Tuning a nanobody against a LamB/YcsF family protein

The starting design is a 123-residue nanobody, modelled against a patch of helices and loops on a LamB/YcsF family protein from Nonlabens. Every structure here is a computed model, and every binding outcome is a prediction drawn from such models, not a measurement.

Target sequence: MKIIDLNCDLGEGMSNDELIMPHISSCNIACGGHAGDADSIKSSLQLAQKFNVRAGAHPSFEDRENFGRLKLDWSRARFRESVTRQLQLFTTTAADLQMKWHHIKMHGALYHATAHEESFAQWTVEWLQEFYPQKPIYSLPKSLLHDKCKEAGQPFIAEAFVDRAYLKNGSLVPRSQQEAVHETTEQALHQLISMAHHNQVTTLDGAHLELIADTYCIHGDNVKLVMQLPVLVKQLHQNQIQVAKYKA

Starting nanobody: EVQLVESGGGLVQPGGSLRLSCAASGFTNFGKYLIGWVRRAPGKGEELVAYLLSEVDNTWYADSVKGRFTISADISKNTAYLQMNSLRVEDTAVYYCARDFSLRGGRVYADYWGQGTLVTVSS

Computed backbone of the complex, before any changes:
């Protein structure tokens, strides 16, 4: 039996968080950049506590119109100011509820910018070392951010995606393309078995790519897969994979 | 050809009830598809109202309709239903049936849509 962390972005206004939370082991709560506010953070934290799900902050480019999926041309100062303010909203809310929190995961375009661009990756490690040296960041394995976190001694949790198709170069198929999203339990199960048991993923063109990850993501906007989470979790267990259950 | 045909709309007084139907044709295994109701009111964007996936017996409702609306399906008839009780003026909209949809930025993207049925709640 292999135990995995299954994570999902929550507090994003998808109105299906209650369908998701019983079946995952960690969540990434929108912090007011692309979605969310103090009230939604509070609700998401309370829901995570109810189901013993590890909660993390999900900061983003401040662009609600594009849901944080369009890269903004931030300076170092703007990056630090914005992500600090988003984290303070999250951490203040958690403290008011007397709740612990686990991790940080950037959202959308900021996730990719911090993983792949020298400036954003460096700013991120500097910011984490200064303010959150003991908190892991979820990001892509073998990325610039992964390397910089190793060098600096910053905790890092490598993330793979259950519900997204991969390209040969290890990147995700863009959401604009057909077949970018796996919507059935059959697709999700096959991909997660390959990643969890065999450290590999089958790319869109049928090749095999090595992929070593510590956490596996499912997206809440994938409504069809979300509705099937109870079935998926049962099928994972039948294939010797258990979603982690953390003690409060 | 996949078709989704809505029926059951009409004029009703506040507090009244209507039952919408979405008759599906042109595909098999109706229960394997996500089926939902989306409404568009004048001057407002679209709102996802309720959806179900019959194969796993799971449903979802928007907060605005929870406790008043019930989504169901008859798989043998390839038909989904929306029972709408305790109707309010705010429920006035064109109601569309949608198949296998996802959400992006608060918008619904479906592989197939019905043509819609008008529900008017008025005194």
């Amino acid at each position: 039996m292999k135990i995995i962390d299954l994570n999902c972005d929550l507090g994003e206004g998808m109105s299906n968080d209650e369908l998701i939370m019983p079946h995952i082991s960690s969540c990434n709560i929108a912090c007011g950049g692309h979605a969310g506010d103090a009230d939604s953070i509070k609700s998401s934290l309370q829901l995570a506590q109810k189901f013993n799900v590890r909660a993390g902050a999900h900061p983003s480019f401040e662009d609600r119109e594009n849901f944080g999926r369009l890269k903004l041309d931030w300076s170092r100062a703007r990056f630090r100011e914005s992500v600090t303010r988003q984290l303070q909203l999250f951490t203040t809310t958690a403290a008011d509820l007397q709740m612990k929190w686990h991790h940080i995961k950037m959202h959308g375009a900021l996730y990719h910018a911090t993983a792949h661009e020298e400036s954003f990756a460096q700013w991120t490690v500097e910011w984490l070392q200064e303010f959150y040296p003991q908190k892991p960041i979820y990001s892509l394995p073998k990325s610039l951010l992964h390397d910089k976190c190793k060098e600096a001694g910053q905790p890092f949790i490598a993330e793979a995606f259950v519900d997204r198709a991969y390209l040969k170069n290890g990147s995700l198929v863009p959401r604009s393309q057909q077949e970018a999203v796996h919507e059935t339990t059959e697709q999700a199960l096959h991909q997660l078995i390959s990643m969890a048991h065999h450290n590999q993923v089958t790319t869109l063109d049928g090749a095999h790519l090595e992929l070593i990850a510590d956490t596996y993501c499912i997206h809440g906007d994938n409504v069809k897969l979300v509705m099937q989470l109870p079935v998926l979790v049962k099928q994972l267990h039948q294939n010797q994979i258990q979603v982690a259950k953390y003690k409060a | 050809e996949v078709q989704l045909v809505e029926s059951g709309g009409g004029l009703v007084q506040p507090g009244g009830s209507l039952r919408l139907s979405c008759a599906a044709s042109g595909f098999t295994n109706f229960g394997k598809y996500l089926i939902g109701w989306v409404r568009r009111a004048p001057g407002k964007g679209e709102e996802l109202v309720a959806y179900l996936l019959s194969e796993v017996d799971n449903t979802w409702y928007a907060d605005s309709v929870k406790g008043r609306f019930t989504i169901s399906a008859d798989i043998s008839k390839n038909t989904a239903y929306l029972q709408m009780n305790s109707l309010r003026v705010e429920d006035t909209a064109v109601y569309y049936c949608a198949r296998d949809f996802s959400l992006r930025g608060g918008r619904v993207y479906a592989d197939y849509w019905g043509q819609g049925t008008l529900v008017t709640v008025s005194s």

Residues are numbered sequentially along each chain, not by an antibody scheme. All three binding loops meet the target around V223 and K224. From CDR1, L34 rests against both. From CDR3, D100 forms a salt bridge with target K224. From CDR2, Y51, L53 and N58 gather around target M227, while the binder's W60 lies against target S15, N16 and L19. Each mutant is compared with the parent sequence, meaning the best design so far.

What happens with G31S and E55S, in CDR1 and CDR2, where neither original residue holds a steady contact with the target?

Prediction: Predicted binding is essentially unchanged, and the parent sequence stays. Neither serine engages the target, which probably explains the indifference.

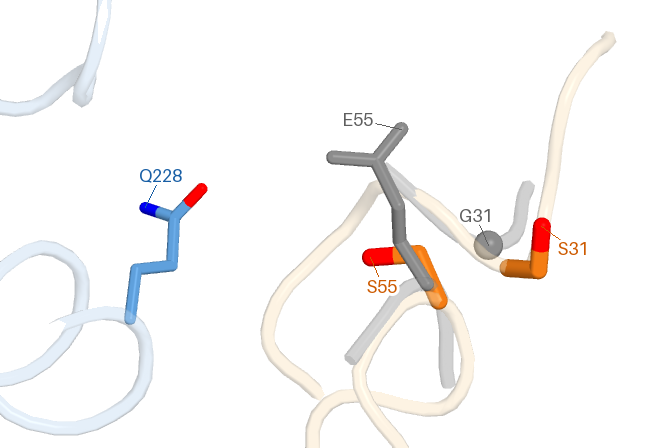
G31S and E55S near target Q228, with old side chains in gray, new ones in orange and target residues in blue. The close-ups each come from a single predicted structure, whose polar contacts are dashed; a bond that most other predictions lack is treated as absent in the text.

What about S54A and N58R in CDR2? S54 has no stable contact, while N58 touches target M227 and hydrogen bonds to its backbone.

Prediction: Predicted affinity increases, and both substitutions are carried forward. R58 hydrogen bonds to the backbone of target L19, V226 and M227 and lies against L19, M227 and P230. Binder D63 gains a hydrogen bond to target S15, while binder V56 loosens from target V231. A54 stays unengaged, so arginine's reach and hydrogen bond donors are the likely, though not isolated, cause.

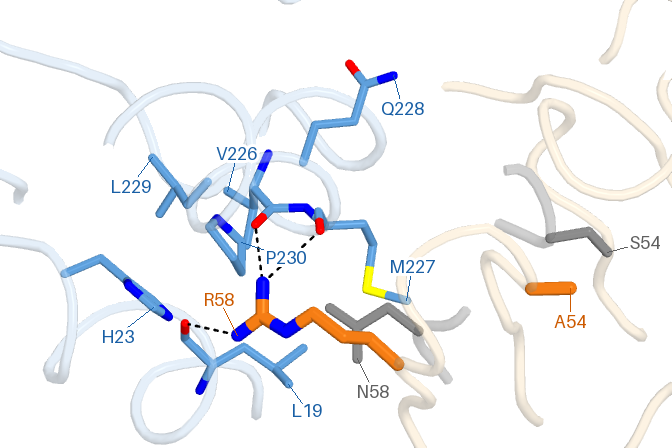
S54A and N58R, with target L19, V226, M227 and P230.

How does R58W fare alongside L103I? R58 bonds to the target backbone, and L103 in CDR3 rests on target V223.

Prediction: The mutant underperforms badly in silico and cannot be placed reliably on the target. Losing arginine's hydrogen bonds is a plausible reason, but L103I may contribute.

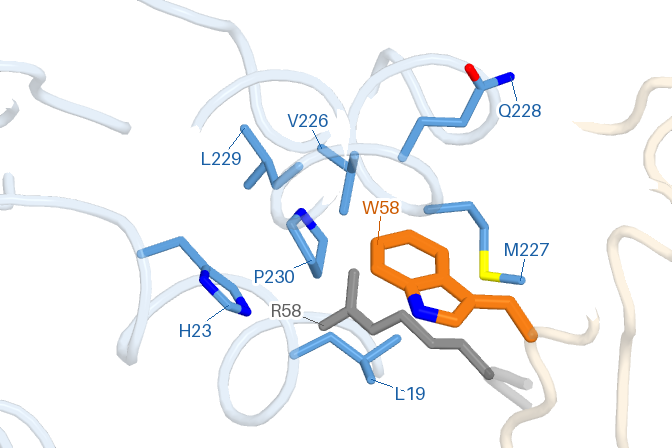
R58W, with target L19, V226, M227 and P230.

What if the backbone-bonding arginine is shortened by R58S, and V56M replaces a valine that grazes target M227 and V231?

Prediction: Predicted binding is far weaker, with no dependable bound model. Serine is probably too short to span arginine's site, though methionine's effect cannot be separated.

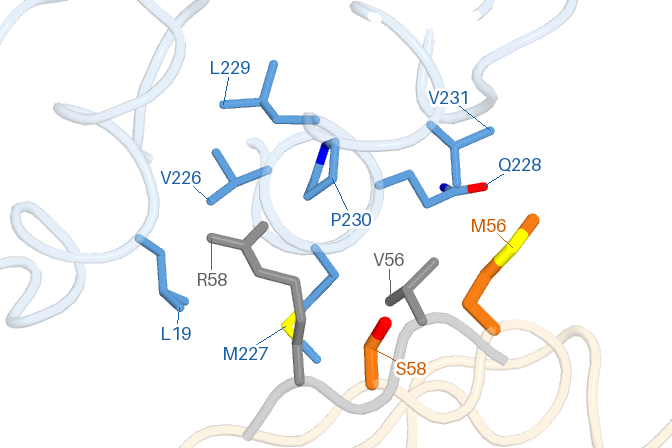
V56M and R58S, with target L19, M227 and V231.

What does R58L do alone, given that arginine both bonds to the backbone and lies against hydrophobic target L19, M227 and P230?

Prediction: Predicted affinity decreases sharply, and no convincing binding arrangement emerges. Leucine's side chain cannot donate hydrogen bonds, which suggests that hydrophobic character is not enough here.

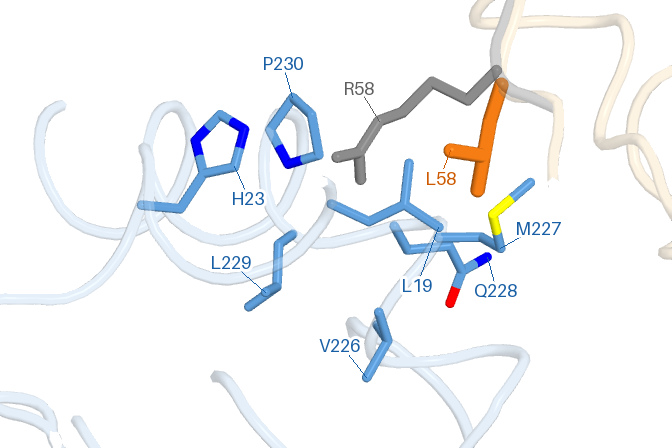
R58L laid onto the parent's pose, with target L19, V226 and M227.

How do L52M and L53D in CDR2 compare? L52 brushes target M227, and L53 sits against target M227 and Q228.

Prediction: Predicted binding is improved, and both join the parent sequence. M52 remains peripheral. D53 keeps the M227 contact and hydrogen bonds to target Q228, as binder E55 now does too. Binder L34 reaches target M227, while binder D100 loses its packing on target K224 but keeps the salt bridge. Giving the glutamine polar partners may explain the pair's gain.

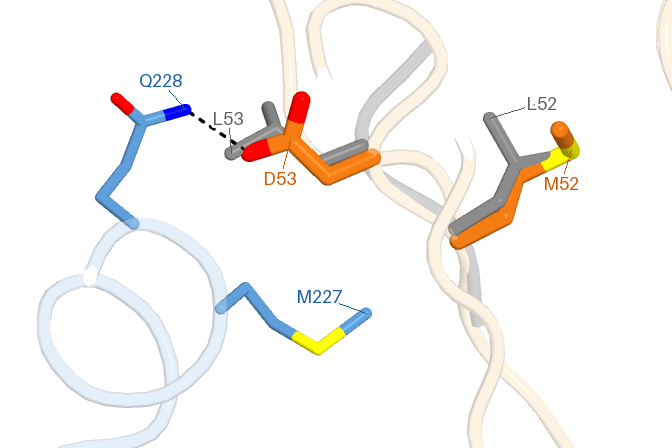
L52M and L53D, with target M227 and Q228.

What follows from F101I, at a CDR3 phenylalanine that leans on target V223?

Prediction: This mutant outperforms the parent sequence in silico and replaces it. I101 only skims target V223 and K224, and binder S102 loses a hydrogen bond to target E183. The contacts do not explain the gain.

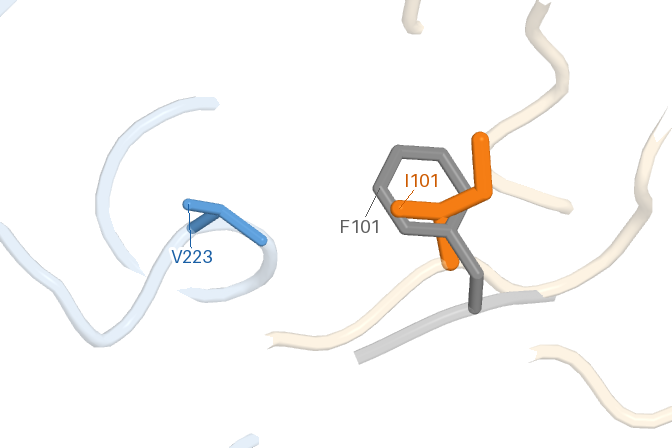
F101I beside target V223.

What about V56H, where the valine makes only glancing contact with target M227, Q228 and V231?

Prediction: Predicted affinity is lower, so valine stays. H56 settles against target V231, but binder E55 loses its hydrogen bond to target Q228. The larger ring may disturb that neighbouring polar contact.

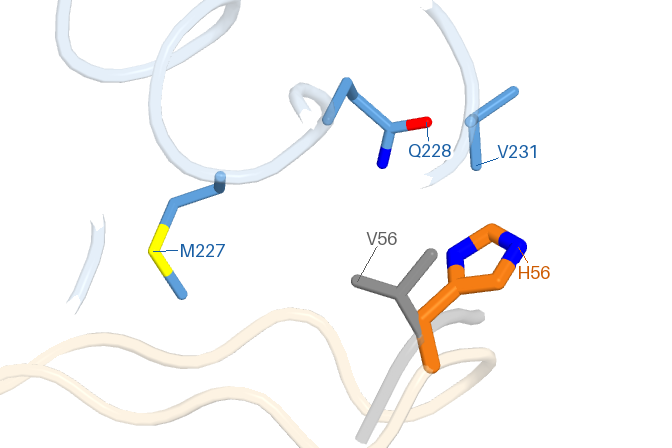
V56H, with target M227, Q228 and V231.

What is the effect of L34V with R58F? L34 contacts target V223, K224 and M227, and R58 bonds to the backbone of target L19, V226 and M227.

Prediction: Predicted binding is greatly reduced, and the nanobody's placement becomes uncertain. Phenylalanine lacks arginine's donors and valine reaches less far than leucine, so either could be responsible.

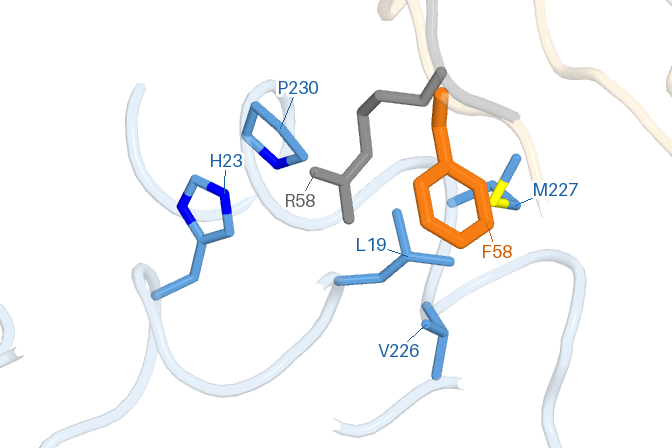
R58F laid onto the parent's pose, with target L19, M227 and P230.

How does D53L fare with D100E? D53 hydrogen bonds to target Q228, and D100 pairs with the charge of target K224.

Prediction: The mutant underperforms in silico. E100 keeps the salt bridge, and binder K32 gains a backbone hydrogen bond to target K224. L53 touches target M227 and Q228 without the hydrogen bond, which seems the likelier cost.

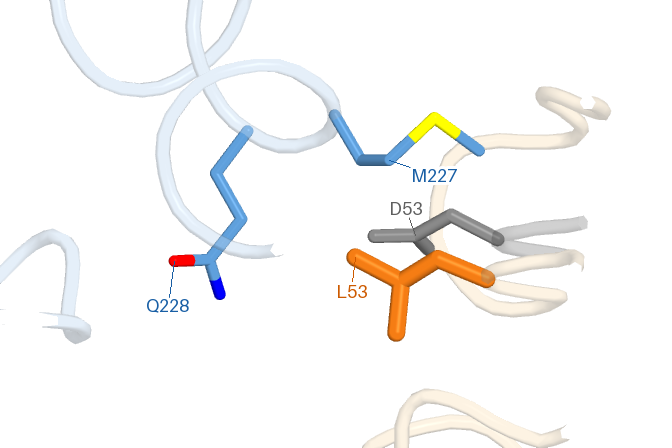
D53L, with target M227 and Q228.

What if R58S is paired with I101F? R58 links target L19 to the M227 region, while I101 lightly touches target V223 and K224.

Prediction: Predicted affinity is much lower, with no trustworthy complex to inspect. The mutant undoes the earlier gain at 101 and removes arginine's reach, and both probably matter.

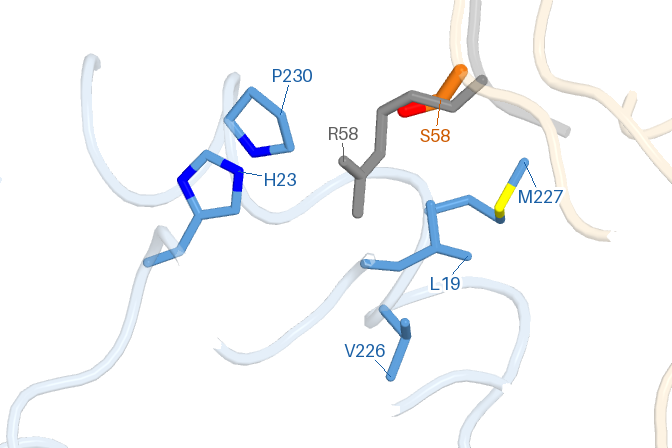
R58S, with target L19, V226 and M227.

What comes of R58N and D100E, which alter the residues bonding to the target backbone and to target K224, respectively?

Prediction: Predicted binding is much weaker. E100 preserves the salt bridge. N58 touches target L19 and M227 but hydrogen bonds only to the M227 backbone, suggesting that asparagine is too short for the whole site.

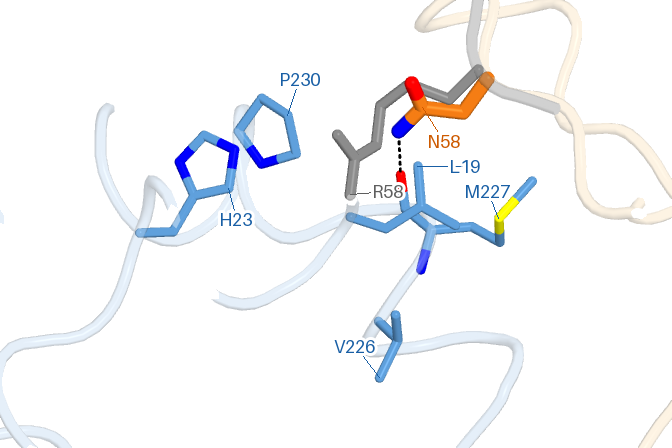
R58N, with target L19, V226 and M227.

And R58S with D100E, at the same backbone site and salt bridge?

Prediction: Predicted affinity decreases steeply. The salt bridge again survives, but S58 merely rests on target M227. The missing backbone hydrogen bonds are the probable cause.

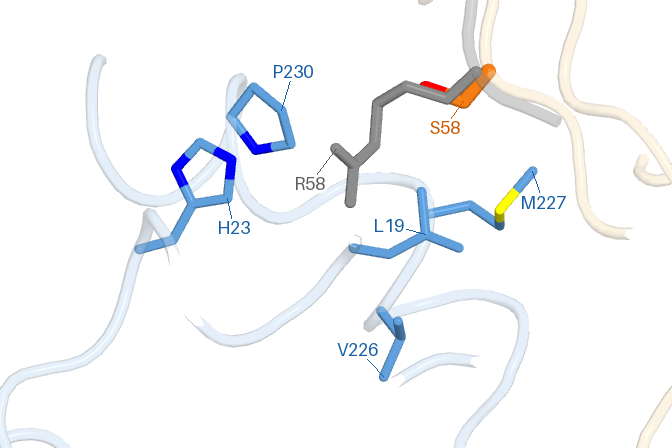
R58S, with target L19, M227 and P230.

What do D100S and S102A do in CDR3? D100 pairs with target K224, while S102 grazes target E183, V223 and K224.

Prediction: Predicted binding is reduced. S100 has no lasting contact, and A102 remains marginal. Salt bridges appear from binder D53 to target K224 and from binder R104 to target E183, and binder K32 gains a backbone hydrogen bond to target K224. These apparently fail to make up for the original charge pair.

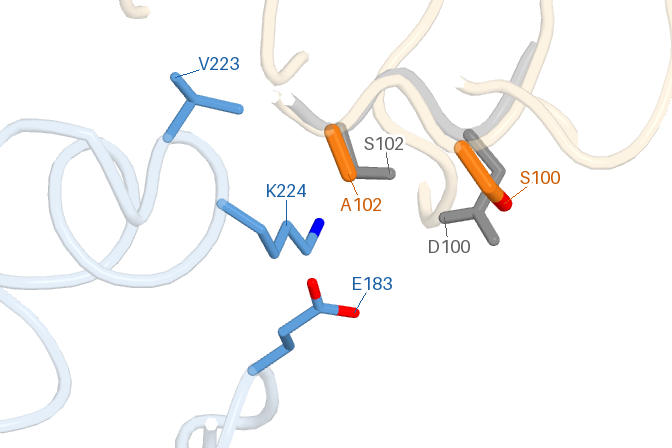
D100S and S102A, with target E183, V223 and K224.

How about D53V with V56S? D53 touches target M227 and bonds to Q228, while V56 brushes both, along with target V231.

Prediction: Predicted affinity is lower. V53 keeps only the M227 contact, and S56 disengages. Binder E55 loses its bond to target Q228, and binder L34 comes off target V223. Although binder K32 gains a backbone hydrogen bond to Q228, the loss of that glutamine's acidic partners may explain the decline.

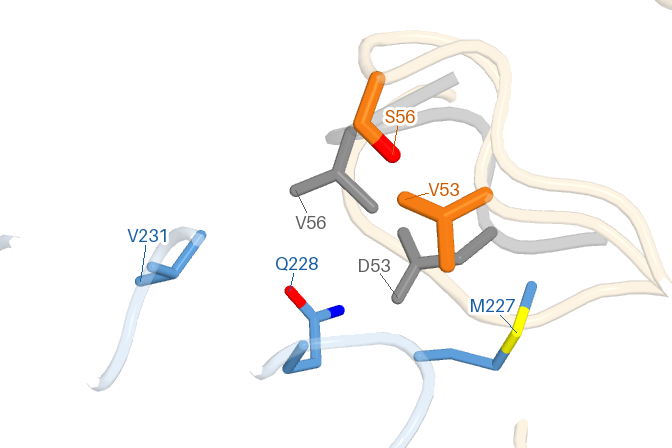
D53V and V56S, with target M227, Q228 and V231.

What happens when D53L and R58S are combined, replacing residues that hydrogen bond to target Q228 and to the target backbone?

Prediction: The pair underperforms by a wide margin in silico. L53 rests on Q228 without bonding, and S58 touches and hydrogen bonds to target M227 alone. Binder W60 gains contact with M227 as binder L34 loses it, and the E55 bond to target Q228 disappears. A thinner polar network is the likely reason.

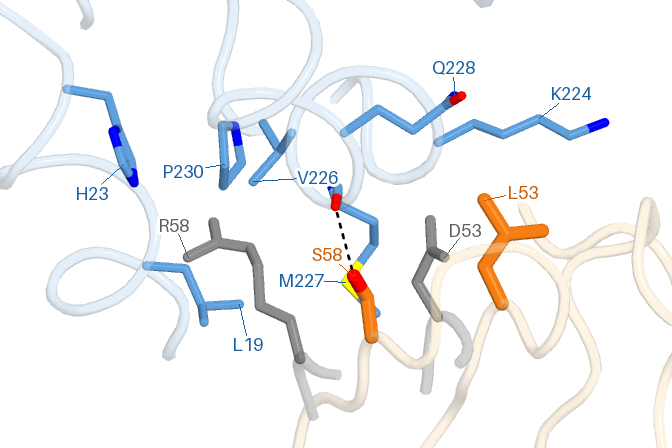
D53L and R58S, with target L19, M227 and Q228.

What about Y51N with D100G? Y51 in CDR2 lies against target V223 and M227, and D100 supplies the salt bridge to target K224.

Prediction: Predicted binding is far weaker, and the model finds no reliable placement. Lost aromatic packing and lost charge pairing could each contribute.

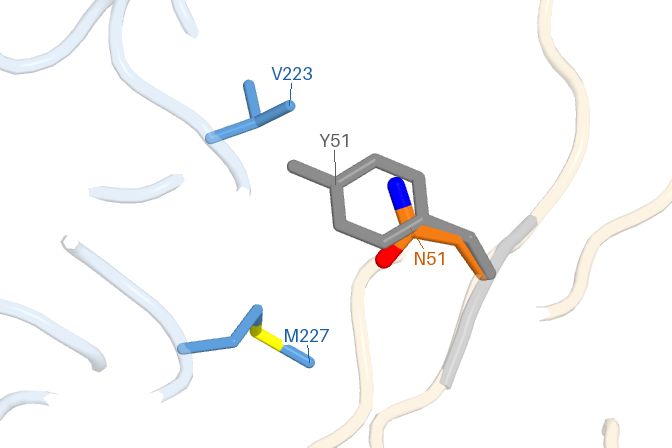
Y51N laid onto the parent's pose, with target V223 and M227.

The best design overall carries L52M, L53D, S54A, N58R and F101I. Its interface is confidently modelled, and its predicted affinity is far higher than that of the starting design.

Final nanobody: EVQLVESGGGLVQPGGSLRLSCAASGFTNFGKYLIGWVRRAPGKGEELVAYMDAEVDRTWYADSVKGRFTISADISKNTAYLQMNSLRVEDTAVYYCARDISLRGGRVYADYWGQGTLVTVSS

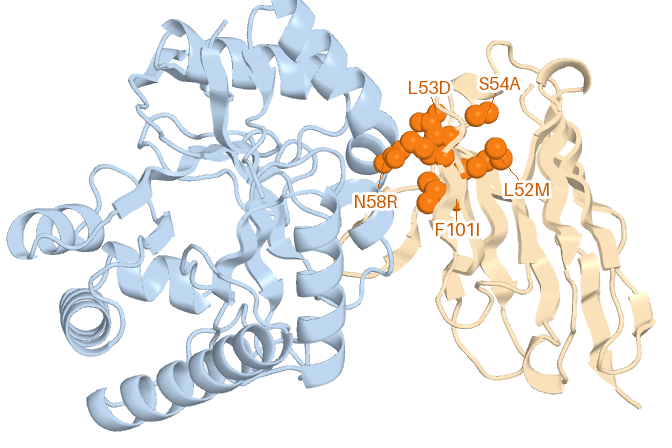
The whole final complex, with the target in pale blue, the binder in pale orange and side chains that differ from the start as orange spheres.

For this target, the predictions favor arginine at binder position 58 above all, a long hydrogen bond donor that reaches the backbone of target L19, V226 and M227. Every mutant replacing it with an aromatic, aliphatic or short polar residue does far worse in silico, though only leucine is tested alone. They also favor acidic partners for target Q228 and K224, with aspartate at binder positions 53 and 100 and support from E55, a preference inferred mostly from paired substitutions.

Around these polar contacts, the favored model uses hydrophobic and aromatic side chains. Binder L34, Y51 and L103 cover the patch formed by target V223 and M227, and binder W60 lies along target S15, N16 and L19, with framework D63 bonding to S15. At binder position 101, isoleucine is preferred to phenylalanine for reasons the contacts leave open. The predictions argue against histidine at 56, against hydrophobic residues at 53, and, less cleanly, against shrinking L34 or Y51 or removing the charge at 100.